User: A phenylalanine juts from a helix of this target, a thiamine biosynthesis protein from Eustigmatophyceae, and a nanobody is modelled against it.

The target sequence is MKKKIYTNSGTWILINGEVYITNYTINLDQLFEFFNINKSLLITEYNQVILKPLLCSKTFLGSFDRIEFVTIVGGG

The starting nanobody is DVQLQESGGGLVQAGGSLRLSCAASGSLSSQYEMGWWRQAPGKEREFVARIYGGVLIYLADSVKGRFTISIDSAENTLALQMNRLKPEDTAVYYCFASNGNDYWGQGTQVTVSS

With each chain numbered sequentially rather than by an antibody scheme, how do they meet?

Model: That residue is target Phe34, which forms an aromatic patch with Phe35 and the strand residue Tyr20. The nanobody's CDR2 covers the patch with Tyr52 and Leu56. Binder Val55 and Ile57 hydrogen-bond to target Thr22 and Ile21 through backbone atoms, while binder Tyr58 and Gln31 hydrogen-bond to target Glu18 and Glu33, respectively. All structures and binding effects here come from computation, not from experiment.

User: Taking the best design so far as the template, what does Y52R+G53N+G54R+L56G do?

Model: The predicted effect is strongly negative. Tyr52 and Leu56 both rest on target Tyr20, Phe34 and Phe35, and the mutant cannot be placed reliably. Swapping them for a charge and a glycine probably strips the patch of its hydrophobic cover, though the four mutations cannot be separated.

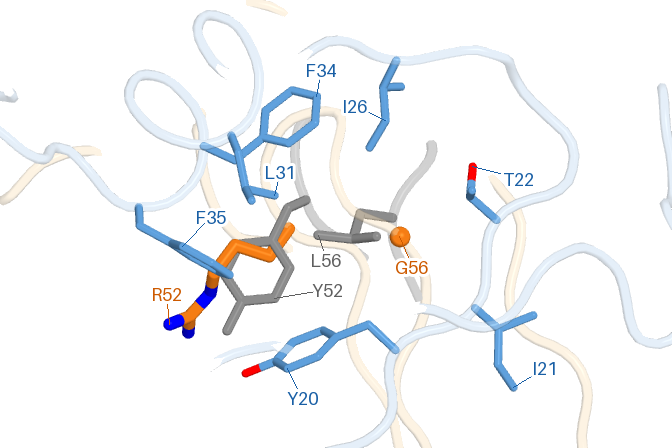
Y52R and L56G overlaid on the template pose near target Tyr20, Phe34 and Phe35, with old side chains gray, new ones orange and target residues blue. These views use one predicted model apiece and draw its polar contacts as dashes; the text follows the consensus of the predictions, so the two can differ.

User: And Y52F+G54K+L56V+Y58T?

Model: This is predicted to impair binding severely, with no dependable pose. Positions 52 and 56 stay hydrophobic, but valine has less reach than leucine, and threonine removes the ring that meets target Glu18 and Tyr20. Either could matter, as could lysine replacing a loop glycine.

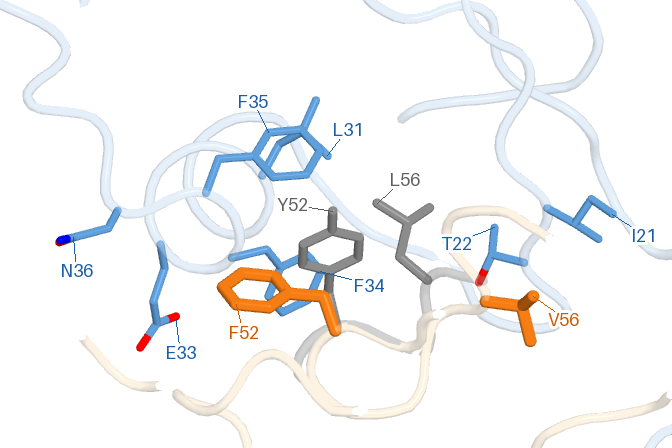
L56V and Y52F overlaid on the template pose near target Leu31, Phe34 and Phe35.

User: What about Y32Q, in CDR1?

Model: It is predicted to improve binding, and it becomes the template. Tyr32 has no stable contact, whereas glutamine grazes target Glu33 and the pose shifts. A slimmer polar side chain may let the nanobody settle better beside the helix, since so light a contact explains little.

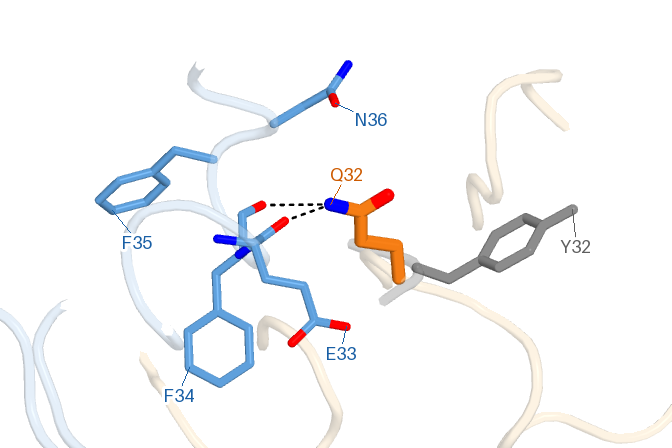
Y32Q beside target Glu33, Phe34, Phe35 and Asn36.

User: How does Y58H fare?

Model: The predicted effect is positive, so His58 carries forward. Histidine gives up tyrosine's contact with target Glu18, hydrogen bond included, but still lies against Tyr20, and binder Tyr52 now packs there too. The smaller polar ring may let CDR2 sit more snugly.

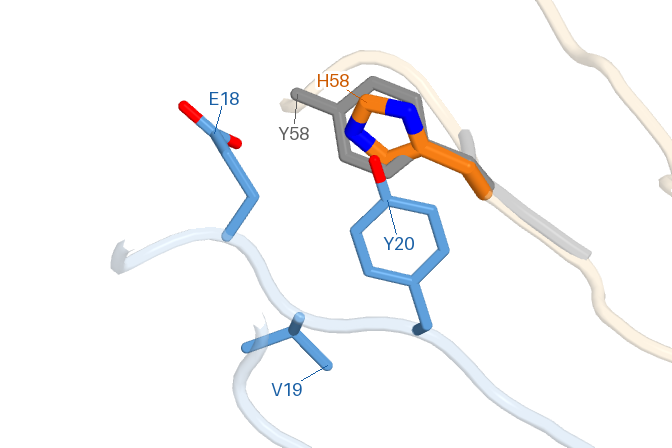
Y58H beside target Glu18, Val19 and Tyr20.

User: What happens with L56R+I57A+H58Y+L59N?

Model: The design is predicted to impair binding greatly and has no trustworthy pose. Arginine puts a charge where leucine meets the aromatic patch, a plausible cause. However, the design also trims Ile57, which pairs with target Ile21, and undoes the histidine mutation.

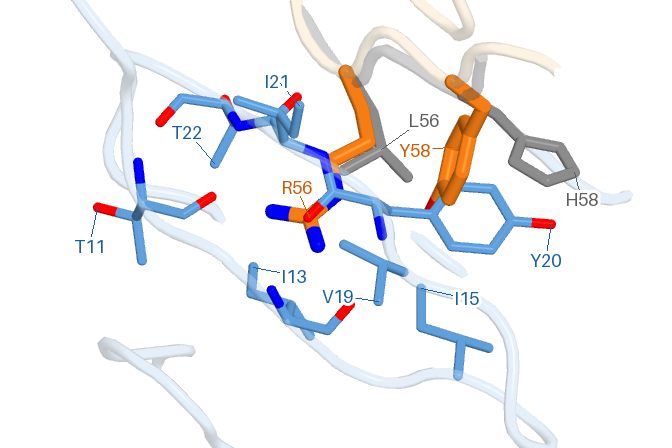
L56R and H58Y overlaid on the template pose near target Ile15, Tyr20 and Ile21.

User: And S98H, in CDR3?

Model: The predicted effect is neutral, so Ser98 stays. Neither serine nor histidine makes a lasting contact with the target.

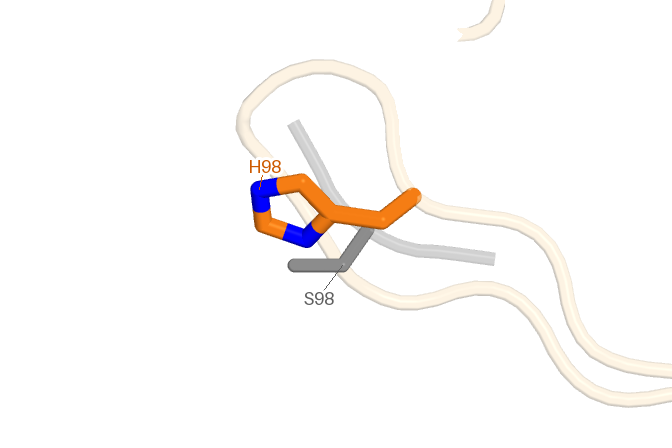
S98H, with no target residue close enough to draw.

User: What does Y52W+G53F+G54W+L59F do?

Model: It has a large negative predicted effect, and the pose becomes uncertain. Binder Gly53 and Gly54 only brush target Phe34 and Tyr24. Large rings there, next to a tryptophan replacing Tyr52, may crowd the patch or distort the CDR2 turn.

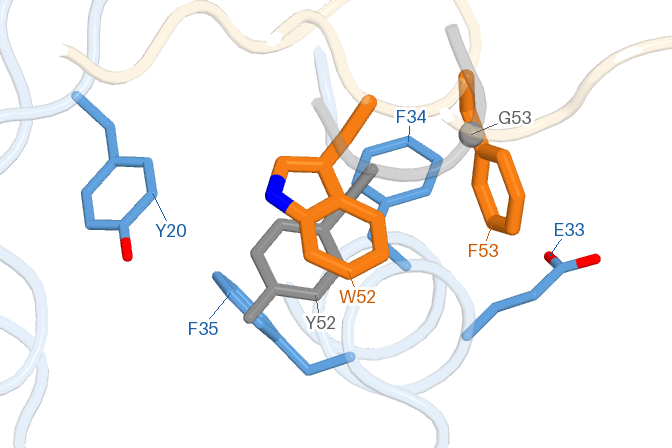
Y52W and G53F near target Tyr20, Phe34 and Phe35.

User: How about L56M alone?

Model: It is predicted to impair binding sharply. Methionine keeps leucine's contacts with target Tyr20, Phe34 and Phe35 and also reaches Ile15 and Leu31, so lost contacts are not the explanation. Branched leucine may simply fit this hollow better than a longer, more flexible chain.

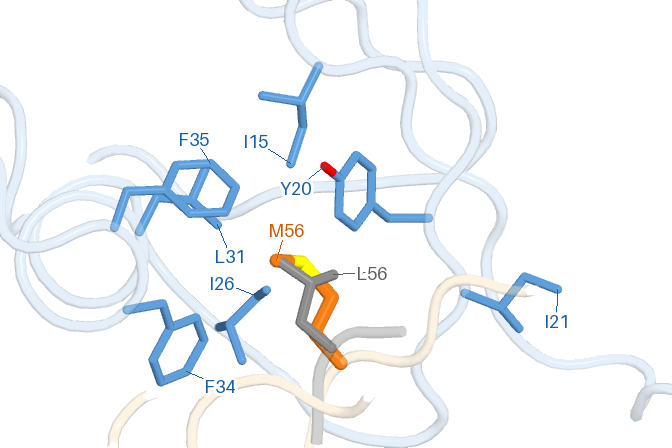
L56M among target Ile15, Tyr20, Leu31, Phe34 and Phe35.

User: And V55I+I57Q+H58R+L59M?

Model: The predicted effect is heavily negative. Both backbone hydrogen bonds survive, Ile55 also reaches target Ile26, and Arg58 forms a salt bridge with target Glu18. But binder Leu56 loses target Phe35, and binder Gln32 loses a hydrogen bond to the backbone of target Glu33. Gains along the edge may come at the cost of the fit against the helix.

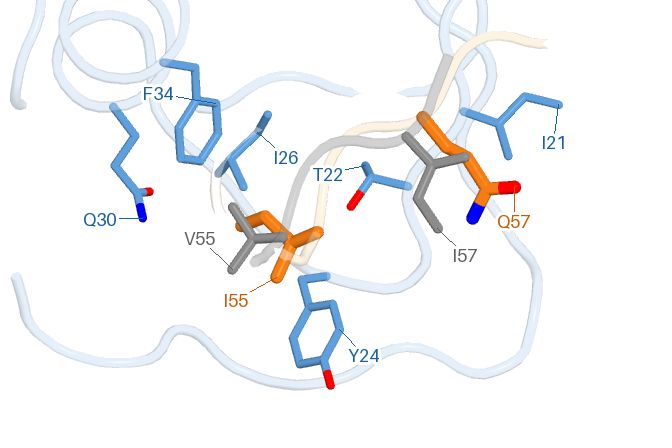
V55I and I57Q near target Ile21, Thr22, Tyr24 and Ile26.

User: What does G53R do?

Model: Its predicted effect is about nil, and the template stands. Arginine lies against target Phe34, which glycine only skims, but binder Tyr52 loses its contact with target Tyr20. The two changes may cancel.

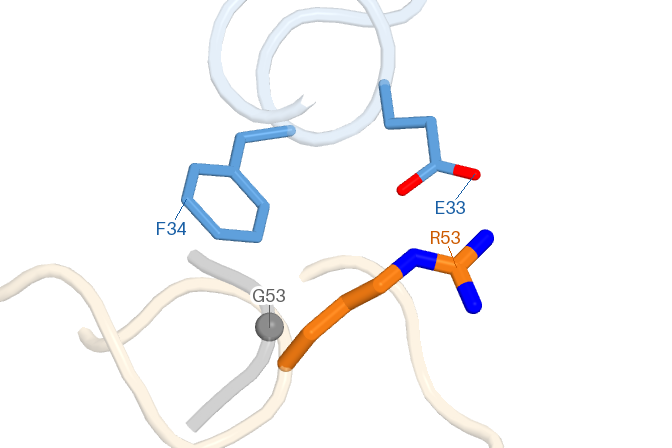
G53R beside target Glu33 and Phe34.

User: And M34V+G53R+S98H+N101G?

Model: This combination is predicted to improve binding and becomes the template. Arg53 again packs on target Phe34 while Tyr52 leaves target Tyr20, but now the pose shifts and His58 hydrogen-bonds to target Glu18. Binder positions 34, in CDR1, and 98 and 101, in CDR3, make no steady contact. Since G53R and S98H are each neutral alone, the gain may come indirectly from the other two or from the combination.

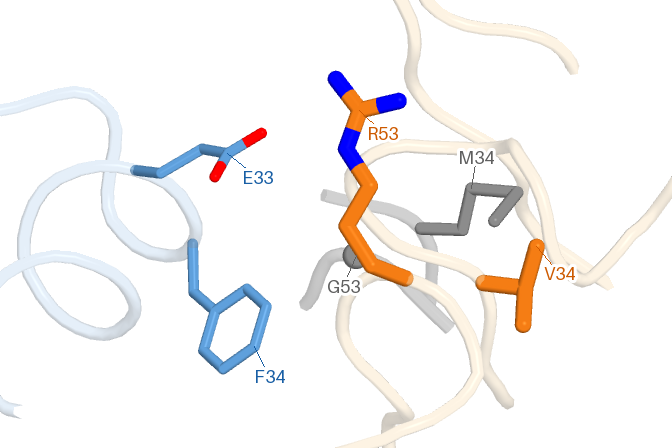
G53R and M34V, shown with target Glu33 and Phe34.

User: What about S29T, in CDR1?

Model: The predicted effect is negligible, so it is not adopted. The pose moves, but neither serine nor threonine holds a contact with the target.

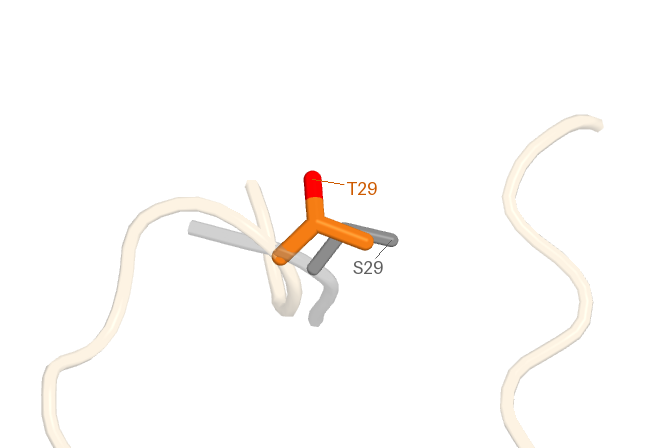
S29T, with no target residue near enough to show.

User: How does I57T fare?

Model: Binding is predicted to stay about the same, and Ile57 remains. Threonine keeps both the packing and the backbone hydrogen bond with target Ile21, and binder Tyr52 regains target Tyr20. A bond between backbones does not use the side chain, which may explain why a polar residue of similar branching serves.

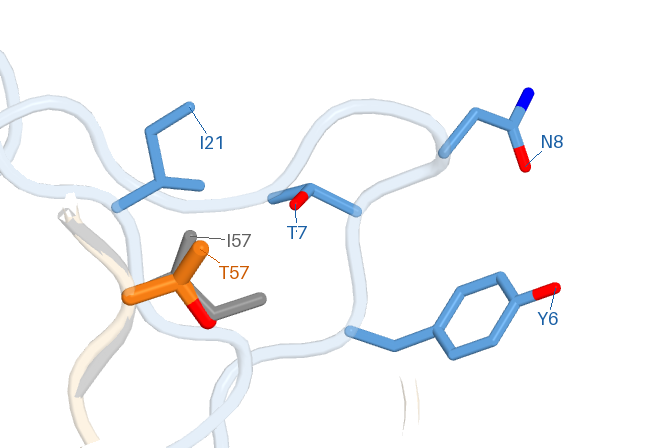
I57T near target Thr7, Asn8 and Ile21.

User: And S29T+E33Y+L59N+N99D?

Model: The predicted effect is positive, and all four enter the template. At the end of CDR2, Leu59 grazes target Asn8 and Ile21, while asparagine grazes only Ile21. Binder positions 29, 33 and 99 have no stable contact before or after. The contacts do not explain the gain, and only S29T has a separate, neutral result.

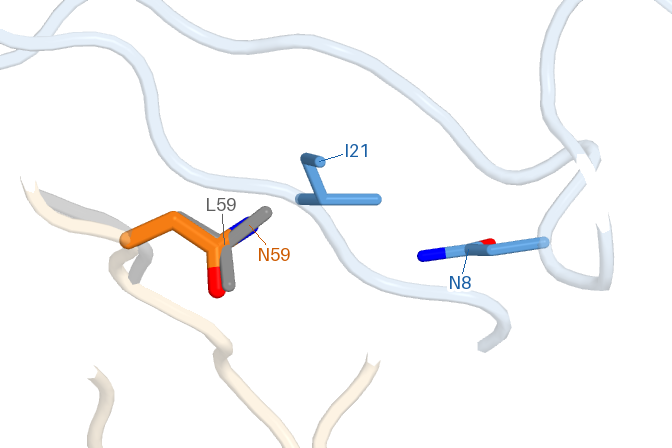
L59N beside target Asn8 and Ile21.

User: What does R53L+V55N+I57L+H58Y do?

Model: It is predicted to impair binding badly, leaving no credible pose. In the template, Arg53 and Val55 lean on target Phe34, Ile57 on Ile21 and His58 on Tyr20. Polar asparagine may suit Val55's aromatic surroundings poorly, and losing two beta-branched residues could loosen the strand pairing, but no single cause is isolated.

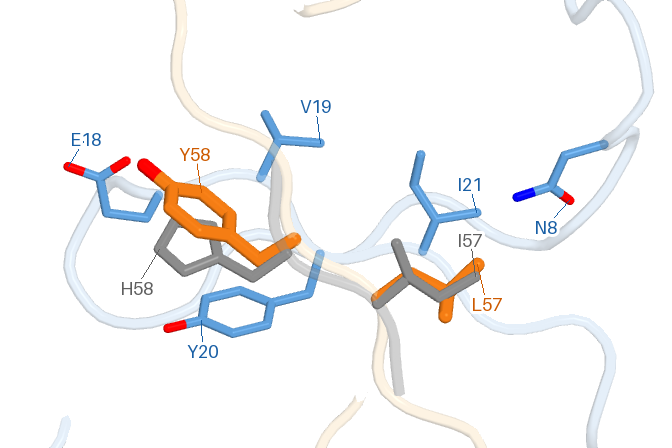
H58Y and I57L overlaid on the template pose near target Glu18, Tyr20 and Ile21.

User: What about V55I by itself?

Model: The predicted effect is neutral, so Val55 stays. Isoleucine makes the same backbone hydrogen bond to target Thr22 and the same packing on Tyr24 and Phe34. This suggests that V55I alone does not account for the loss in V55I+I57Q+H58R+L59M, although the templates differ.

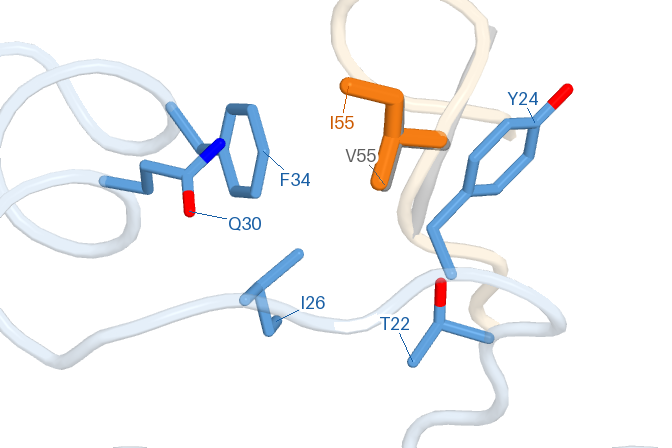
V55I beside target Thr22, Tyr24 and Phe34.

User: And G54L+V55W+H58N+N59L?

Model: The predicted effect is very negative, and no reliable pose emerges. Tryptophan may be too large for valine's place between target Tyr24 and Phe34. The design also replaces the flexible Gly54 and removes the ring that rests on target Tyr20, so the cause is unclear.

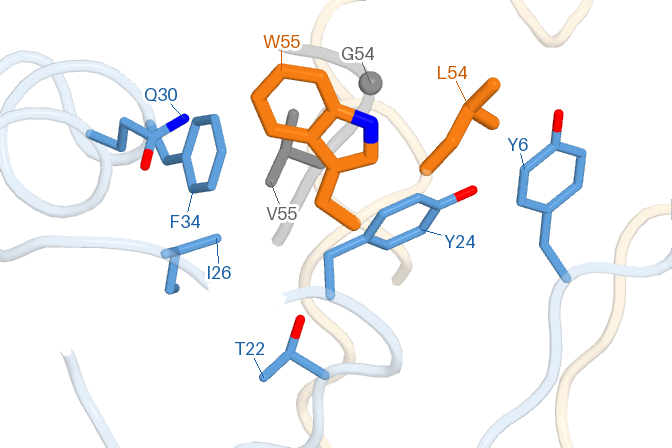
V55W and G54L near target Thr22, Tyr24 and Phe34.

User: How does H58F fare?

Model: It is predicted to impair binding drastically. Histidine packs on target Tyr20, but with phenylalanine the complex cannot be modelled with confidence. Histidine and tyrosine both support a pose in some designs, and both can hydrogen-bond, so a wholly nonpolar ring may be unsuited to this spot beside target Glu18.

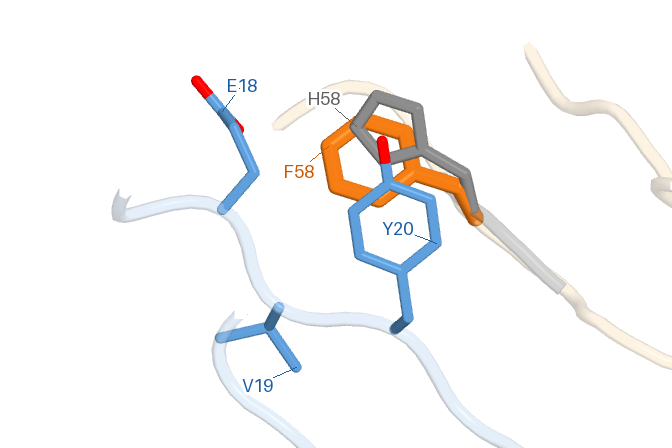
H58F overlaid on the template pose near target Glu18, Val19 and Tyr20.

User: Which design is best overall?

Model: The template carrying S29T+Y32Q+E33Y+M34V+G53R+Y58H+L59N+S98H+N99D+N101G is predicted to improve binding greatly over the start, and its interface is modelled with confidence.

Its sequence is DVQLQESGGGLVQAGGSLRLSCAASGSLTSQQYVGWWRQAPGKEREFVARIYRGVLIHNADSVKGRFTISIDSAENTLALQMNRLKPEDTAVYYCFAHDGGDYWGQGTQVTVSS

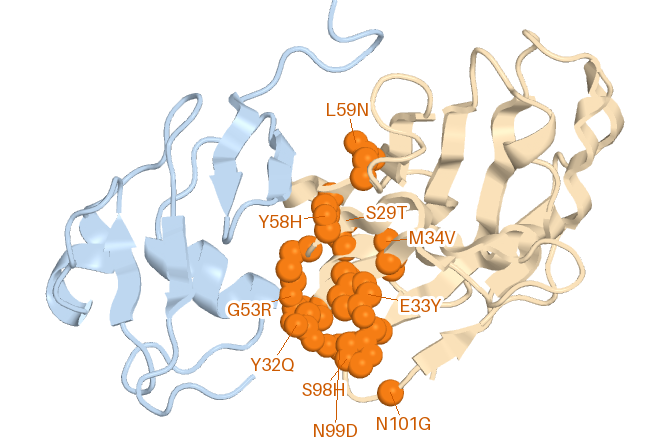
The whole complex, with the target pale blue, the binder pale orange and side chains that differ from the start as orange spheres.

User: So what does this target want from a binder?

Model: The predictions favor a CDR2 that covers the aromatic patch while pairing with the neighboring strand. Leu56 sits at the center, against target Tyr20, Thr22, Phe34 and Phe35, and even methionine is a poor substitute. Tyr52 packs on both phenylalanines, and Arg53 adds a contact with Phe34 that is neutral alone.

Positions 55 and 57 supply backbone hydrogen bonds to target Thr22 and Ile21, and beta-branched side chains suit them: valine or isoleucine at 55, isoleucine or threonine at 57. Position 58 does best with histidine's small polar ring against target Tyr20. In CDR1, glutamine is preferred to tyrosine at 32, where it ends up hydrogen-bonding to the backbone of target Phe34.

The predictions argue against phenylalanine at 58 and against rewriting several CDR2 residues at once. Every design that replaces Tyr52 or Gly54 fares poorly, though always with other mutations present. Binder Asp61 lies near target Glu18, a possible repulsion that remains untested. Above all, the predictions favor preserving the fit over the aromatic patch, since extra contacts or a new salt bridge can accompany a much poorer design.